A binder for this site on the terminase small subunit of Phifelvirus FL3 faces a mixed, mostly helical surface. Small hydrophobic side chains lie among acids and amides, so covering the greasy patches means approaching polar groups that need water or a hydrogen-bond partner.

Target sequence: MAEIISDGEMATSYSRFAFGDKVLIESTNSQISNIKQVHQTKNENLIKYNDFAQRVMYSSNKLLLYFTDEEKYSRLINLINQLQVSLVEISDYSRINIEPFKEKEYYENIVQTEHELSEKISNILVDLRKETTVYLQGKWKIIDSVK

Starting antibody Fv: VH: QVQLQESGAELVRPGASVKLSCKASGYNFTLFPMNWVKQRPGQGLEWIGNINPLDGQANYNQKFKDKATLTVDKSSNTAYIQLSSPTSEDSAVYYCTRSSSIIIYWGQGTTLTVSA VL: DIQLTQSPALMSASPGEKVTMTCSASSSSRKKYWYQQKPRSSPKPWIYLTYILASGVPARFSGSGSGTSYSLTISSMEAEDAATYYCQQLVNPPPTFGGGTKLELK

The predicted pose of the binder on its target:
């Protein structure tokens, strides 16, 4: 679980770098060299995003093998599935072609859309941390009651 | 890469139940709801409902709640729509779609003809 | 349910003309999708999230809009652009579609 959360946080950071600082280009100062640099920075950060996203997919799929038909695990399973969906959504979003000479609103909406997608992941990671804590507390109560 | 392959065209008599299929490939079938959309000739597109392949739970447009039944088979990555008591109003092209908040994939469509 | 009204229902344009079609929503929604459909083909995703062109869509297409009024614009009509265009909203269940705008080559 800690590995999933850490790699998920790294993935959100690289997603924000890919769509953040380089996408906010003033419409009146767009040049061919600027758009090439925007695409290069986007691609470099997306390579790192994909690396951490694949780590999360691998670790979370392994974890799902240990969650059988228990009702108590349904919340964790659902959160893991939501995490995997959200990672694919950023991967899908990364395929957009960032066009030059657009209005400021165009570039602001690109950044805002990434923010919404990565915030979903951040919220899921917070909820995963909380659910893991609840599970561990439940396990200690069972051990104490046997005593 | 993502492909949604629908079953072939169907010709049925009024009242004969029919089941159409949509086979998904190129992605993890359980991660995304499968949607169904109806298009009648010369008319627009109508959302019928969707189904979550993970738990088999379906949500329906109220217009279709008594007409359509959505199911999935996780082992074959296939979604199904069953239409009860078809009438001529059910003659249409039926599409399956996999949607996210960003990218939407469409099947090629299945033409259903209900002959009077 | 959110009703989407597309206008005009039918239009024609000569090669090189600027084309604009609209999608009006019964209530405010920021995320509109546009599809292109040719005869005997499934709808193809064309514009995502009001502004973003789908992969392979020519740069002469653009999307815009805010509040309840959204549009698809072709800066210079080409013969291959003749098709029916649909708008869609996904934010408020059930998902709904506009009635379509048929664009013909003149």
């Amino acid at each position: 679980m800690a590995e999933i959360i850490s790699d998920g946080e790294m993935a959100t950071s690289y997603s924000r770098f890919a769509f953040g600082d380089k996408v906010l280009i003033e419409s009146t100062n767009s040049q061919i060299s600027n758009i090439k640099q925007v695409h290069q920075t986007k691609n470099e950060n997306l390579i790192k995003y994909n690396d951490f996203a694949q780590r999360v997919m691998y670790s979370s799929n392994k974890l799902l093998l240990y969650f059988t038909d228990e009702e108590k695990y349904s919340r964790l399973i659902n959160l893991i599935n939501q995490l995997q969906v959200s990672l694919v959504e950023i991967s899908d979003y990364s395929r957009i072609n960032i066009e030059p000479f657009k209005e400021k609103e165009y570039y602001e909406n690109i950044v805002q859309t990434e923010h919404e997608l990565s915030e979903k992941i951040s919220n899921i990671l917070v909820d995963l941390r909380k659910e893991t804590t609840v599970y561990l507390q439940g396990k200690w109560k069972i051990i104490d009651s046997v005593k | 890469q993502v492909q949604l392959q629908e079953s072939g065209a169907e010709l049925v008599r009024p009242g004969a139940s029919v089941k159409l299929s949509c086979k998904a490939s190129g992605y993890n079938f359980t991660l995304f709801p499968m949607n169904w959309v109806k298009q009648r000739p010369g008319q627009g597109l109508e959302w019928i409902g969707n189904i979550n392949p993970l738990d088999g739970q379906a949500n329906y447009n109220q217009k279709f709640k008594d007409k359509a039944t959505l199911t999935v088979d996780k082992s074959s990555n296939t979604a199904y729509i069953q239409l009860s008591s078809p009438t001529s109003e059910d003659s249409a092209v039926y599409y399956c779609t996999r949607s996210s908040s960003i990218i939407i994939y469409w099947g090629q469509g299945t033409t259903l003809t209900v002959s009077a | 349910d959110i009703q989407l009204t597309q206008s005009p229902a039918l239009m024609s344009a000569s090669p090189g003309e600027k084309v604009t079609m609209t999608c009006s929503a019964s209530s405010s929604s920021r995320k509109k999708y546009w599809y292109q459909q040719k005869p005997r083909s499934s709808p193809k995703p064309w514009i995502y999230l009001t502004y973003i062109l789908a992969s392979g869509v020519p740069a002469r297409f653009s999307g815009s809009g805010s509040g309840t009024s959204y549009s698809l614009t072709i800066s210079s009509m080409e013969a291959e652009d003749a098709a029916t265009y649909y708008c869609q909203q996904l934010v408020n269940p059930p998902p709904t579609f506009g009635g379509g705008t048929k664009l013909e080559l003149k």

All structures and outcomes here are a model's predictions, plausible but untested by experiment. Binder residues carry H: for the heavy chain or L: for the light chain and are numbered sequentially along each, not by an antibody scheme. Target residues have no prefix. Each mutant is built on and compared with the template, the best design so far.

The first mutant is H:L31Y, in CDR-H1, where the leucine rests against Gln84 and Val85. Predicted binding is improved, and this becomes the template. The tyrosine keeps both contacts and reaches Val88, suggesting that its ring covers more of the hydrophobic patch. Elsewhere, L:Arg30 settles against Asn109 and Gln112, while L:Lys31 loses its salt bridge to Glu116.

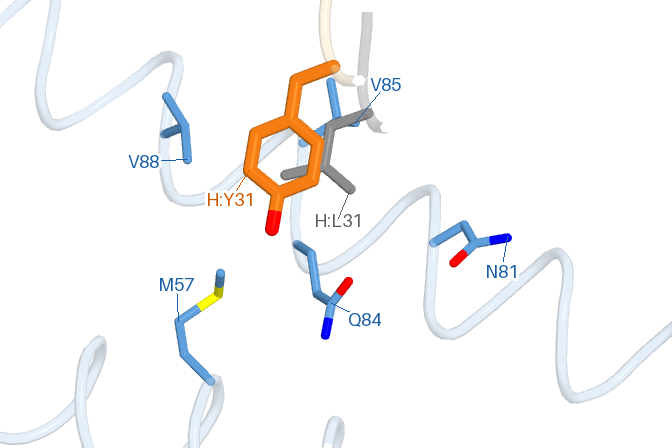
H:L31Y is shown with the old side chain gray, the new one orange, and target residues, including Gln84, Val85 and Val88, blue. The close-ups each come from a single predicted structure, whose polar contacts are dashed; the discussion ignores those that don't recur across predictions.

H:Y31N/L:L53Q replaces that tyrosine and a CDR-L2 leucine that grazes Lys102. Predicted binding is greatly reduced, with no reliable placement of the antibody. A small amide probably covers the valines poorly, though either swap could be responsible.

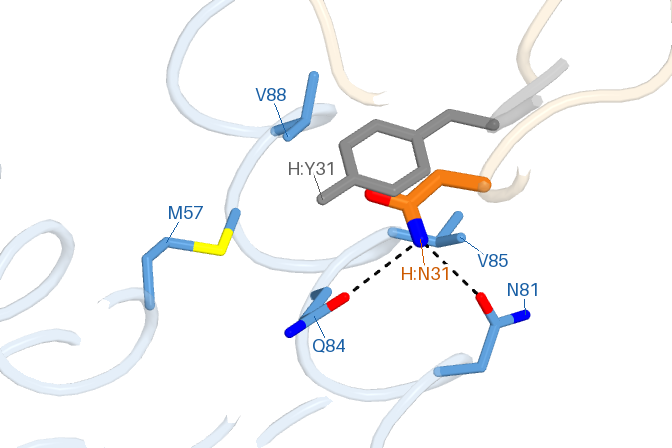
H:Y31N appears beside Gln84, Val85 and Val88.

In H:F32I/L:L49F, the original CDR-H1 phenylalanine touches Val85, Val88 and Glu89, while the CDR-L2 leucine touches Thr113 and makes a backbone hydrogen bond to Asn109. The pair sharply reduces predicted binding. No dependable structure emerges, but both swaps alter shape, so hydrophobicity alone seems insufficient at one position or both.

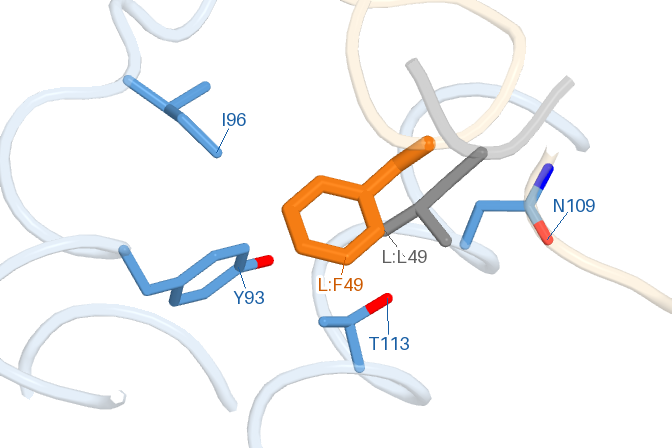
L:L49F is drawn with Tyr93, Ile96, Asn109 and Thr113.

H:Y31D/H:I103V changes the ring over Gln84, Val85 and Val88, plus a CDR-H3 isoleucine lying against Asp92. Predicted binding is much reduced, and the binding geometry becomes uncertain. Burying a carboxylate against valines would be costly, and the shorter side chain at H:103 may contribute.

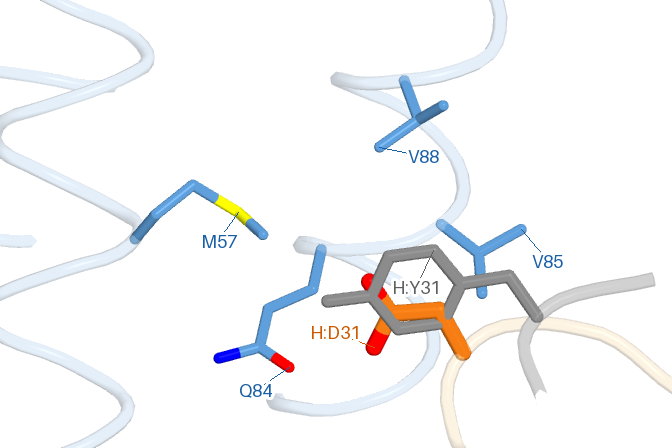
H:Y31D is shown near Met57, Gln84, Val85 and Val88.

H:S100T/L:R30K alters a CDR-H3 serine that brushes Glu89 and Asp92, and an arginine in CDR-L1. The arginine hydrogen-bonds to Asn109 and Thr113, touches Gln112 and pairs with Glu116. The result is a large reduction in predicted binding, without a trustworthy pose. Lysine keeps the charge but may not reproduce the guanidinium's several bonds, or threonine's extra methyl may crowd its loop.

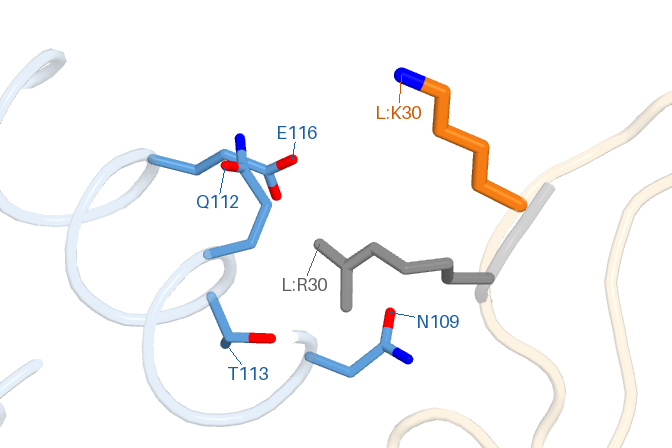
L:R30K appears with Asn109, Gln112, Thr113 and Glu116.

L:Y51F/L:L53A trims two CDR-L2 residues, the tyrosine against Glu105 and Asn109 and the leucine near Lys102. Predicted binding is essentially unchanged, so the template stays. Phenylalanine keeps both ring contacts, and alanine skims Glu99. L:Lys31 regains Glu116 as L:Arg30 leaves Asn109 and Gln112, perhaps an even trade.

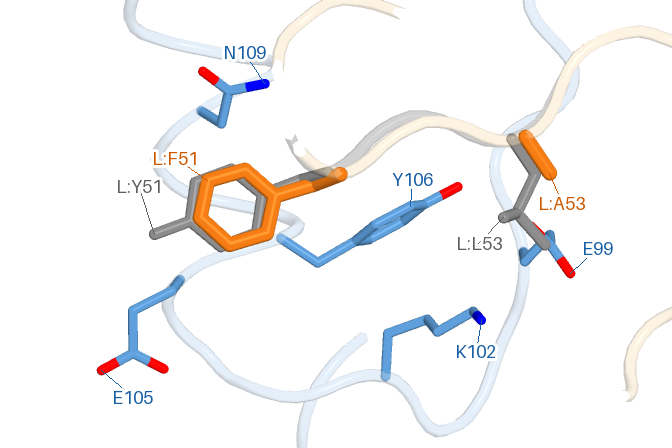
L:Y51F/L:L53A is drawn with Glu99, Lys102, Glu105 and Asn109.

L:Y51F alone removes the hydroxyl from the same ring beside Glu105 and Asn109. This reduces predicted binding and leaves the pose unresolved. L:L53A apparently offsets the loss in the preceding mutant, although its slight contact does not explain how.

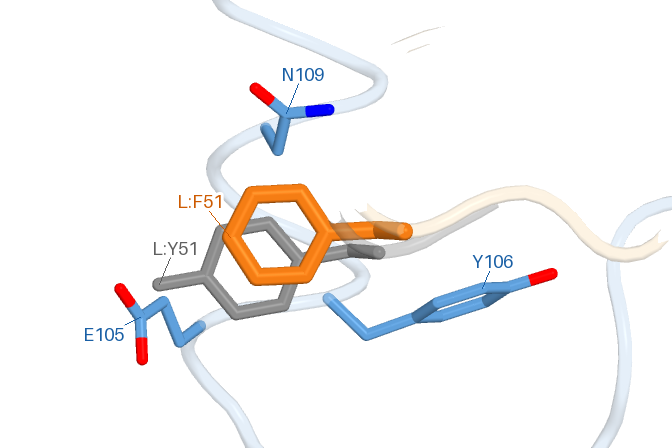
L:Y51F is shown beside Glu105, Tyr106 and Asn109.

L:R30V/L:I52L exchanges the arginine bonded to Asn109, Thr113 and Glu116, and a CDR-L2 isoleucine seated on Ile96 and Ile110. Predicted binding is strongly reduced, and no convincing complex forms in the model. Valine cannot make the arginine's polar bonds, and leucine's different branching may fit less well, but the effects cannot be separated.

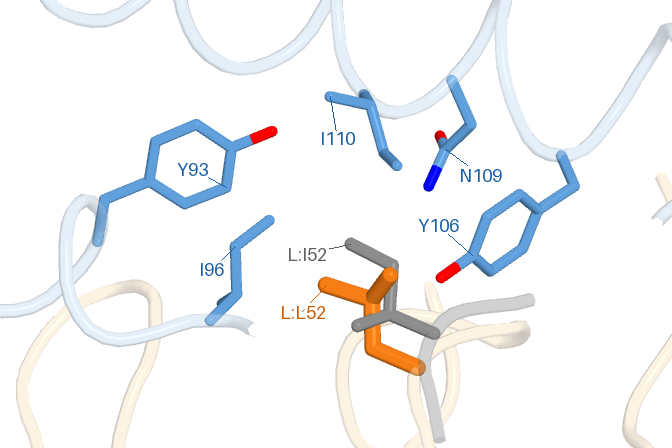
L:I52L appears among Tyr93, Ile96, Tyr106 and Ile110.

H:L54I changes a CDR-H2 leucine in faint contact with Asn81. Here predicted binding is reduced, with no reliable pose to inspect. So marginal a contact offers little explanation, though branching closer to the backbone might disturb the loop.

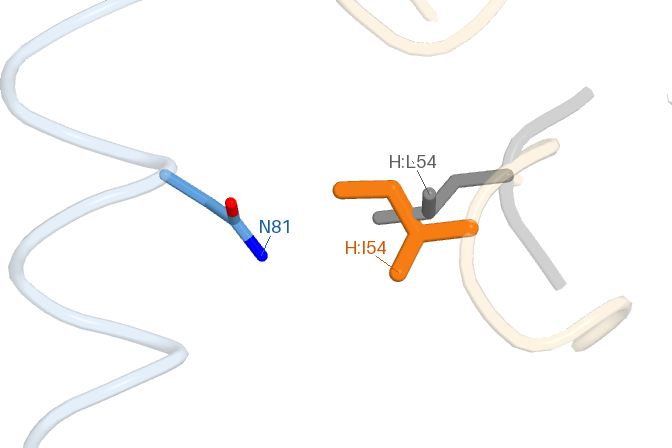
H:L54I is drawn next to Asn81.

H:R98S/L:L49F replaces the CDR-H3 arginine paired with Asp92 and the leucine at Asn109 and Thr113. Together they greatly reduce predicted binding, leaving the antibody's position uncertain. Losing the salt bridge could matter, but both mutants containing L:L49F fare badly, so the bulkier ring is also suspect.

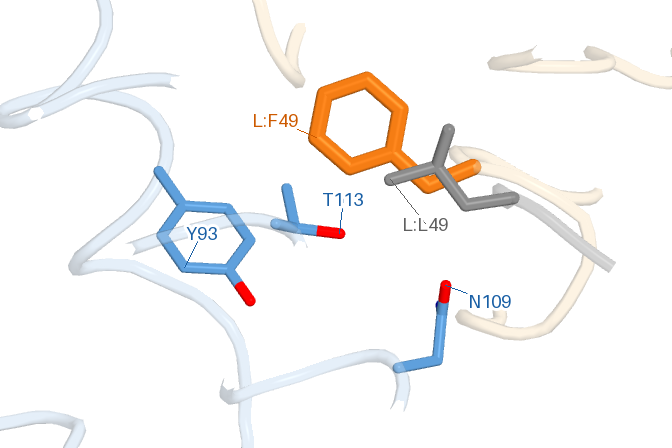
L:L49F is shown with Tyr93, Asn109 and Thr113.

H:N52Y puts a ring in place of a CDR-H2 asparagine that has no consistent target contact. Predicted binding is reduced. The model finds no firm pose, so the cause is unclear; the ring may be hard to accommodate among these neighbors.

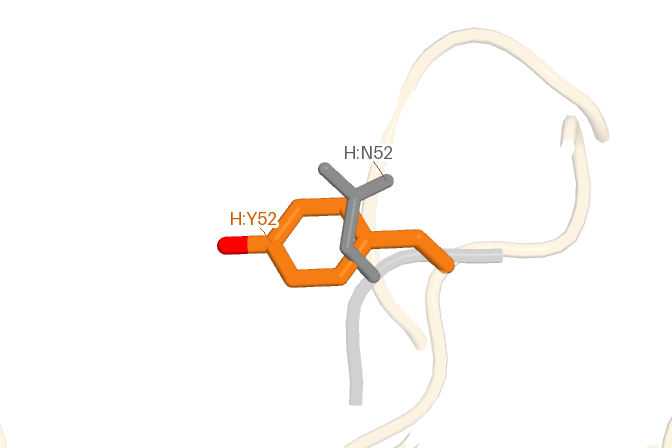
H:N52Y appears with no target residue close enough to draw.

H:F32Y/H:N52Y combines the same asparagine swap with a hydroxyl on the phenylalanine touching Val85, Val88 and Glu89. The combination improves predicted binding, and both swaps enter the template. H:Tyr32 stays on Val88 and hydrogen-bonds to Asp92, while H:Tyr52 and H:Pro33 cover Val85. H:Tyr31 leaves Val85 and bonds to Asn61, and H:Leu54 closes on Asn81, although contacts with Leu117 and Arg95 are lost. Since H:N52Y alone is unfavorable, a plausible reading is that H:Tyr32 moves toward Asp92 and frees Val85 for the new ring. H:F32Y alone is untested.

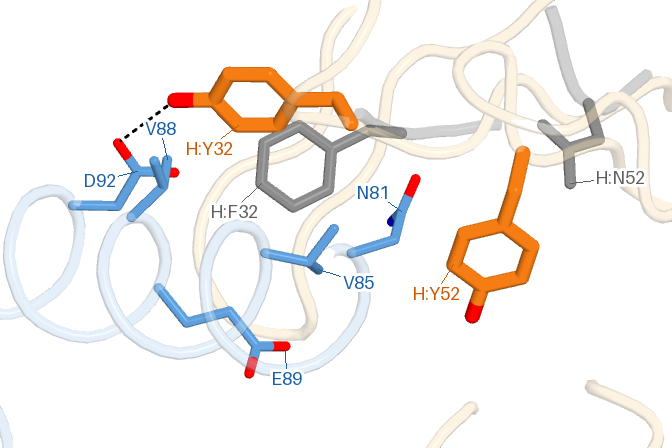
H:F32Y/H:N52Y is drawn with Val85, Val88, Glu89 and Asp92.

H:D55N/H:Q57I changes two CDR-H2 residues at the rim: an aspartate lightly touching Ile77, Asn78 and Asn81, and a glutamine just reaching Asn78. Predicted binding is improved, and both are carried forward. The asparagine only skims Ile77 and Asn78, and the isoleucine Asn78, so contacts do not explain the gain. A neutral, less polar rim may shed water more easily.

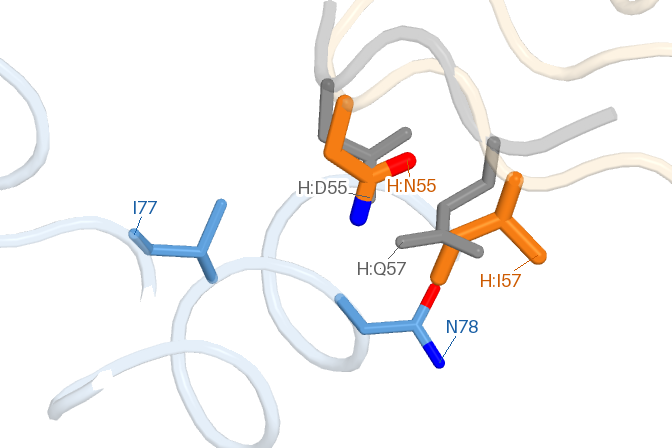
H:D55N/H:Q57I is shown near Ile77 and Asn78.

H:S100L/H:S101N enlarges two CDR-H3 serines. In this template, the first hydrogen-bonds to Asp92 and the second grazes Tyr93, Thr113 and Leu117. The mutant has reduced predicted binding. Both new residues meet Glu89, the asparagine with a hydrogen bond, but this apparently fails to repay the lost bond to Asp92 and L:Tyr51's lost contact with Glu105.

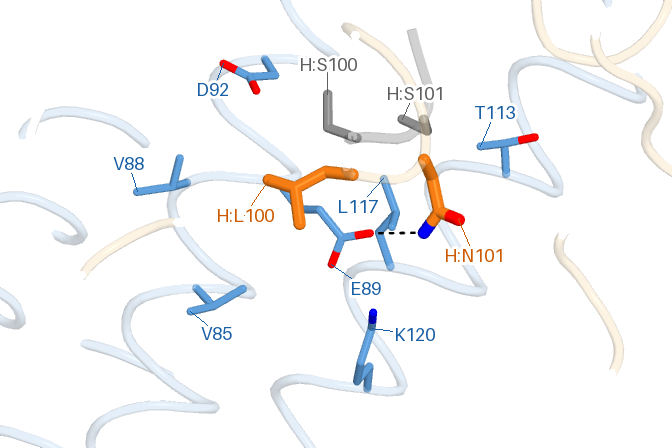
H:S100L/H:S101N appears with Glu89, Asp92, Thr113 and Leu117.

H:I102S/L:Y51W replaces the CDR-H3 isoleucine against Asp92, Tyr93 and Ile96, and the tyrosine against Glu105, Tyr106 and Asn109. Predicted binding is reduced, and the antibody shifts. Serine touches Asp92 and bonds to the Glu89 backbone, while tryptophan spans Ile96, Tyr106, Asn109 and Ile110 and bonds to Thr113. Other contacts form at Asn81 and Glu116, but CDR-H1 loses its hold on Asn61, Asn81 and Gln84. The local gains seem to come at the expense of the overall fit.

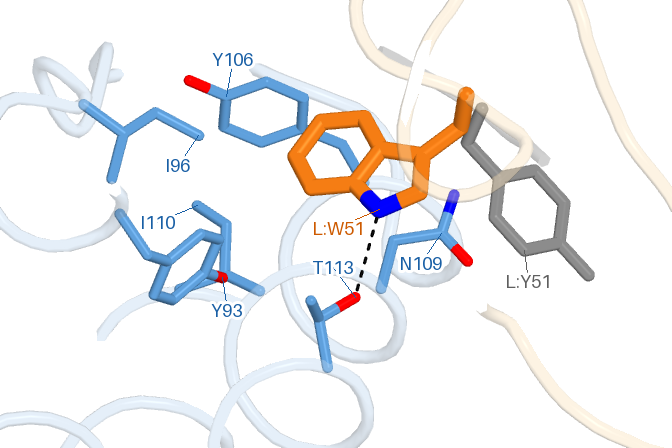
L:Y51W is drawn with Ile96, Tyr106, Asn109, Ile110 and Thr113, with the old binder laid onto the new pose.

H:Y32I/H:Y52F changes the tyrosine that covers Val88 and bonds to Asp92, along with the one on Val85. Predicted binding is greatly reduced. Both replacements keep their valine contacts, but H:Ile32 cannot bond to Asp92, H:Thr30 loses its backbone bond to Asn81, and H:Ile102 leaves Ile96. The missing Asp92 bond is a likely cause, though neither swap is isolated.

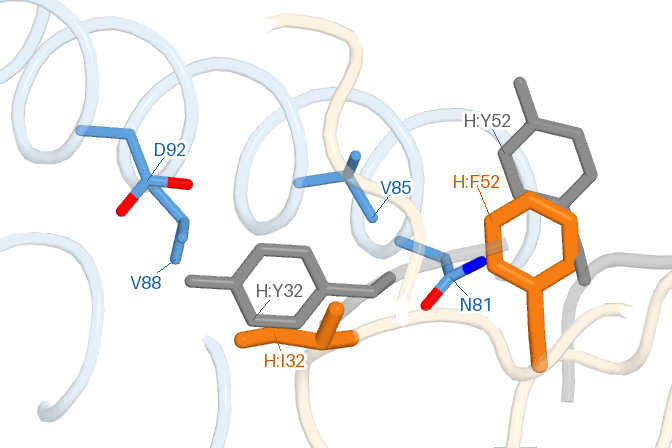
H:Y32I/H:Y52F is shown with Asn81, Val85, Val88 and Asp92.

The best design is H:L31Y/H:F32Y/H:N52Y/H:D55N/H:Q57I, with a confidently modelled interface and predicted binding greatly improved over the start.

Final Fv: VH: QVQLQESGAELVRPGASVKLSCKASGYNFTYYPMNWVKQRPGQGLEWIGNIYPLNGIANYNQKFKDKATLTVDKSSNTAYIQLSSPTSEDSAVYYCTRSSSIIIYWGQGTTLTVSA VL: DIQLTQSPALMSASPGEKVTMTCSASSSSRKKYWYQQKPRSSPKPWIYLTYILASGVPARFSGSGSGTSYSLTISSMEAEDAATYYCQQLVNPPPTFGGGTKLELK

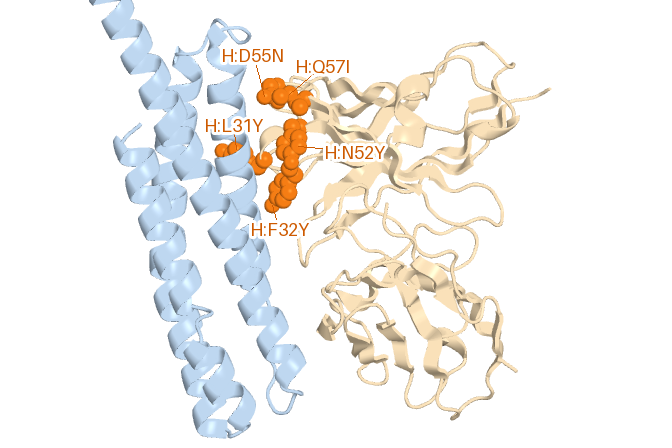
The whole final complex shows the target in pale blue, the binder in pale orange and the changed side chains as orange spheres.

The predictions favor aromatic cover over Val85 and Val88, with hydroxyls reaching the polar residues alongside. H:Tyr31 lies on Met57, Gln84 and Val88 and bonds to Asn61, H:Tyr32 links Val88 with Asp92, and H:Tyr52 covers Val85, though it is favored only in company with H:Tyr32. CDR-H3 appears to suit a small hydrogen-bond donor at H:100 and isoleucines at H:102 and H:103, over the stretch from Asp92 to Ile96. At the CDR-H2 rim, the preference is for leucine at H:54 with neutral H:Asn55 and H:Ile57.

On the light chain, the predictions favor the starting residues: L:Leu49 on Thr113, L:Tyr51 across Glu105, Tyr106 and Asn109, L:Ile52 on Ile96, and a positive charge facing Glu116, supplied in the final model by L:Lys31. They disfavor mutants with small polar residues at H:31, isoleucine at H:32, phenylalanine at L:49, or replacements for L:Arg30 or H:Arg98. These cautions come from paired swaps, and H:52 and L:51 show that one swap can fare differently depending on its partner.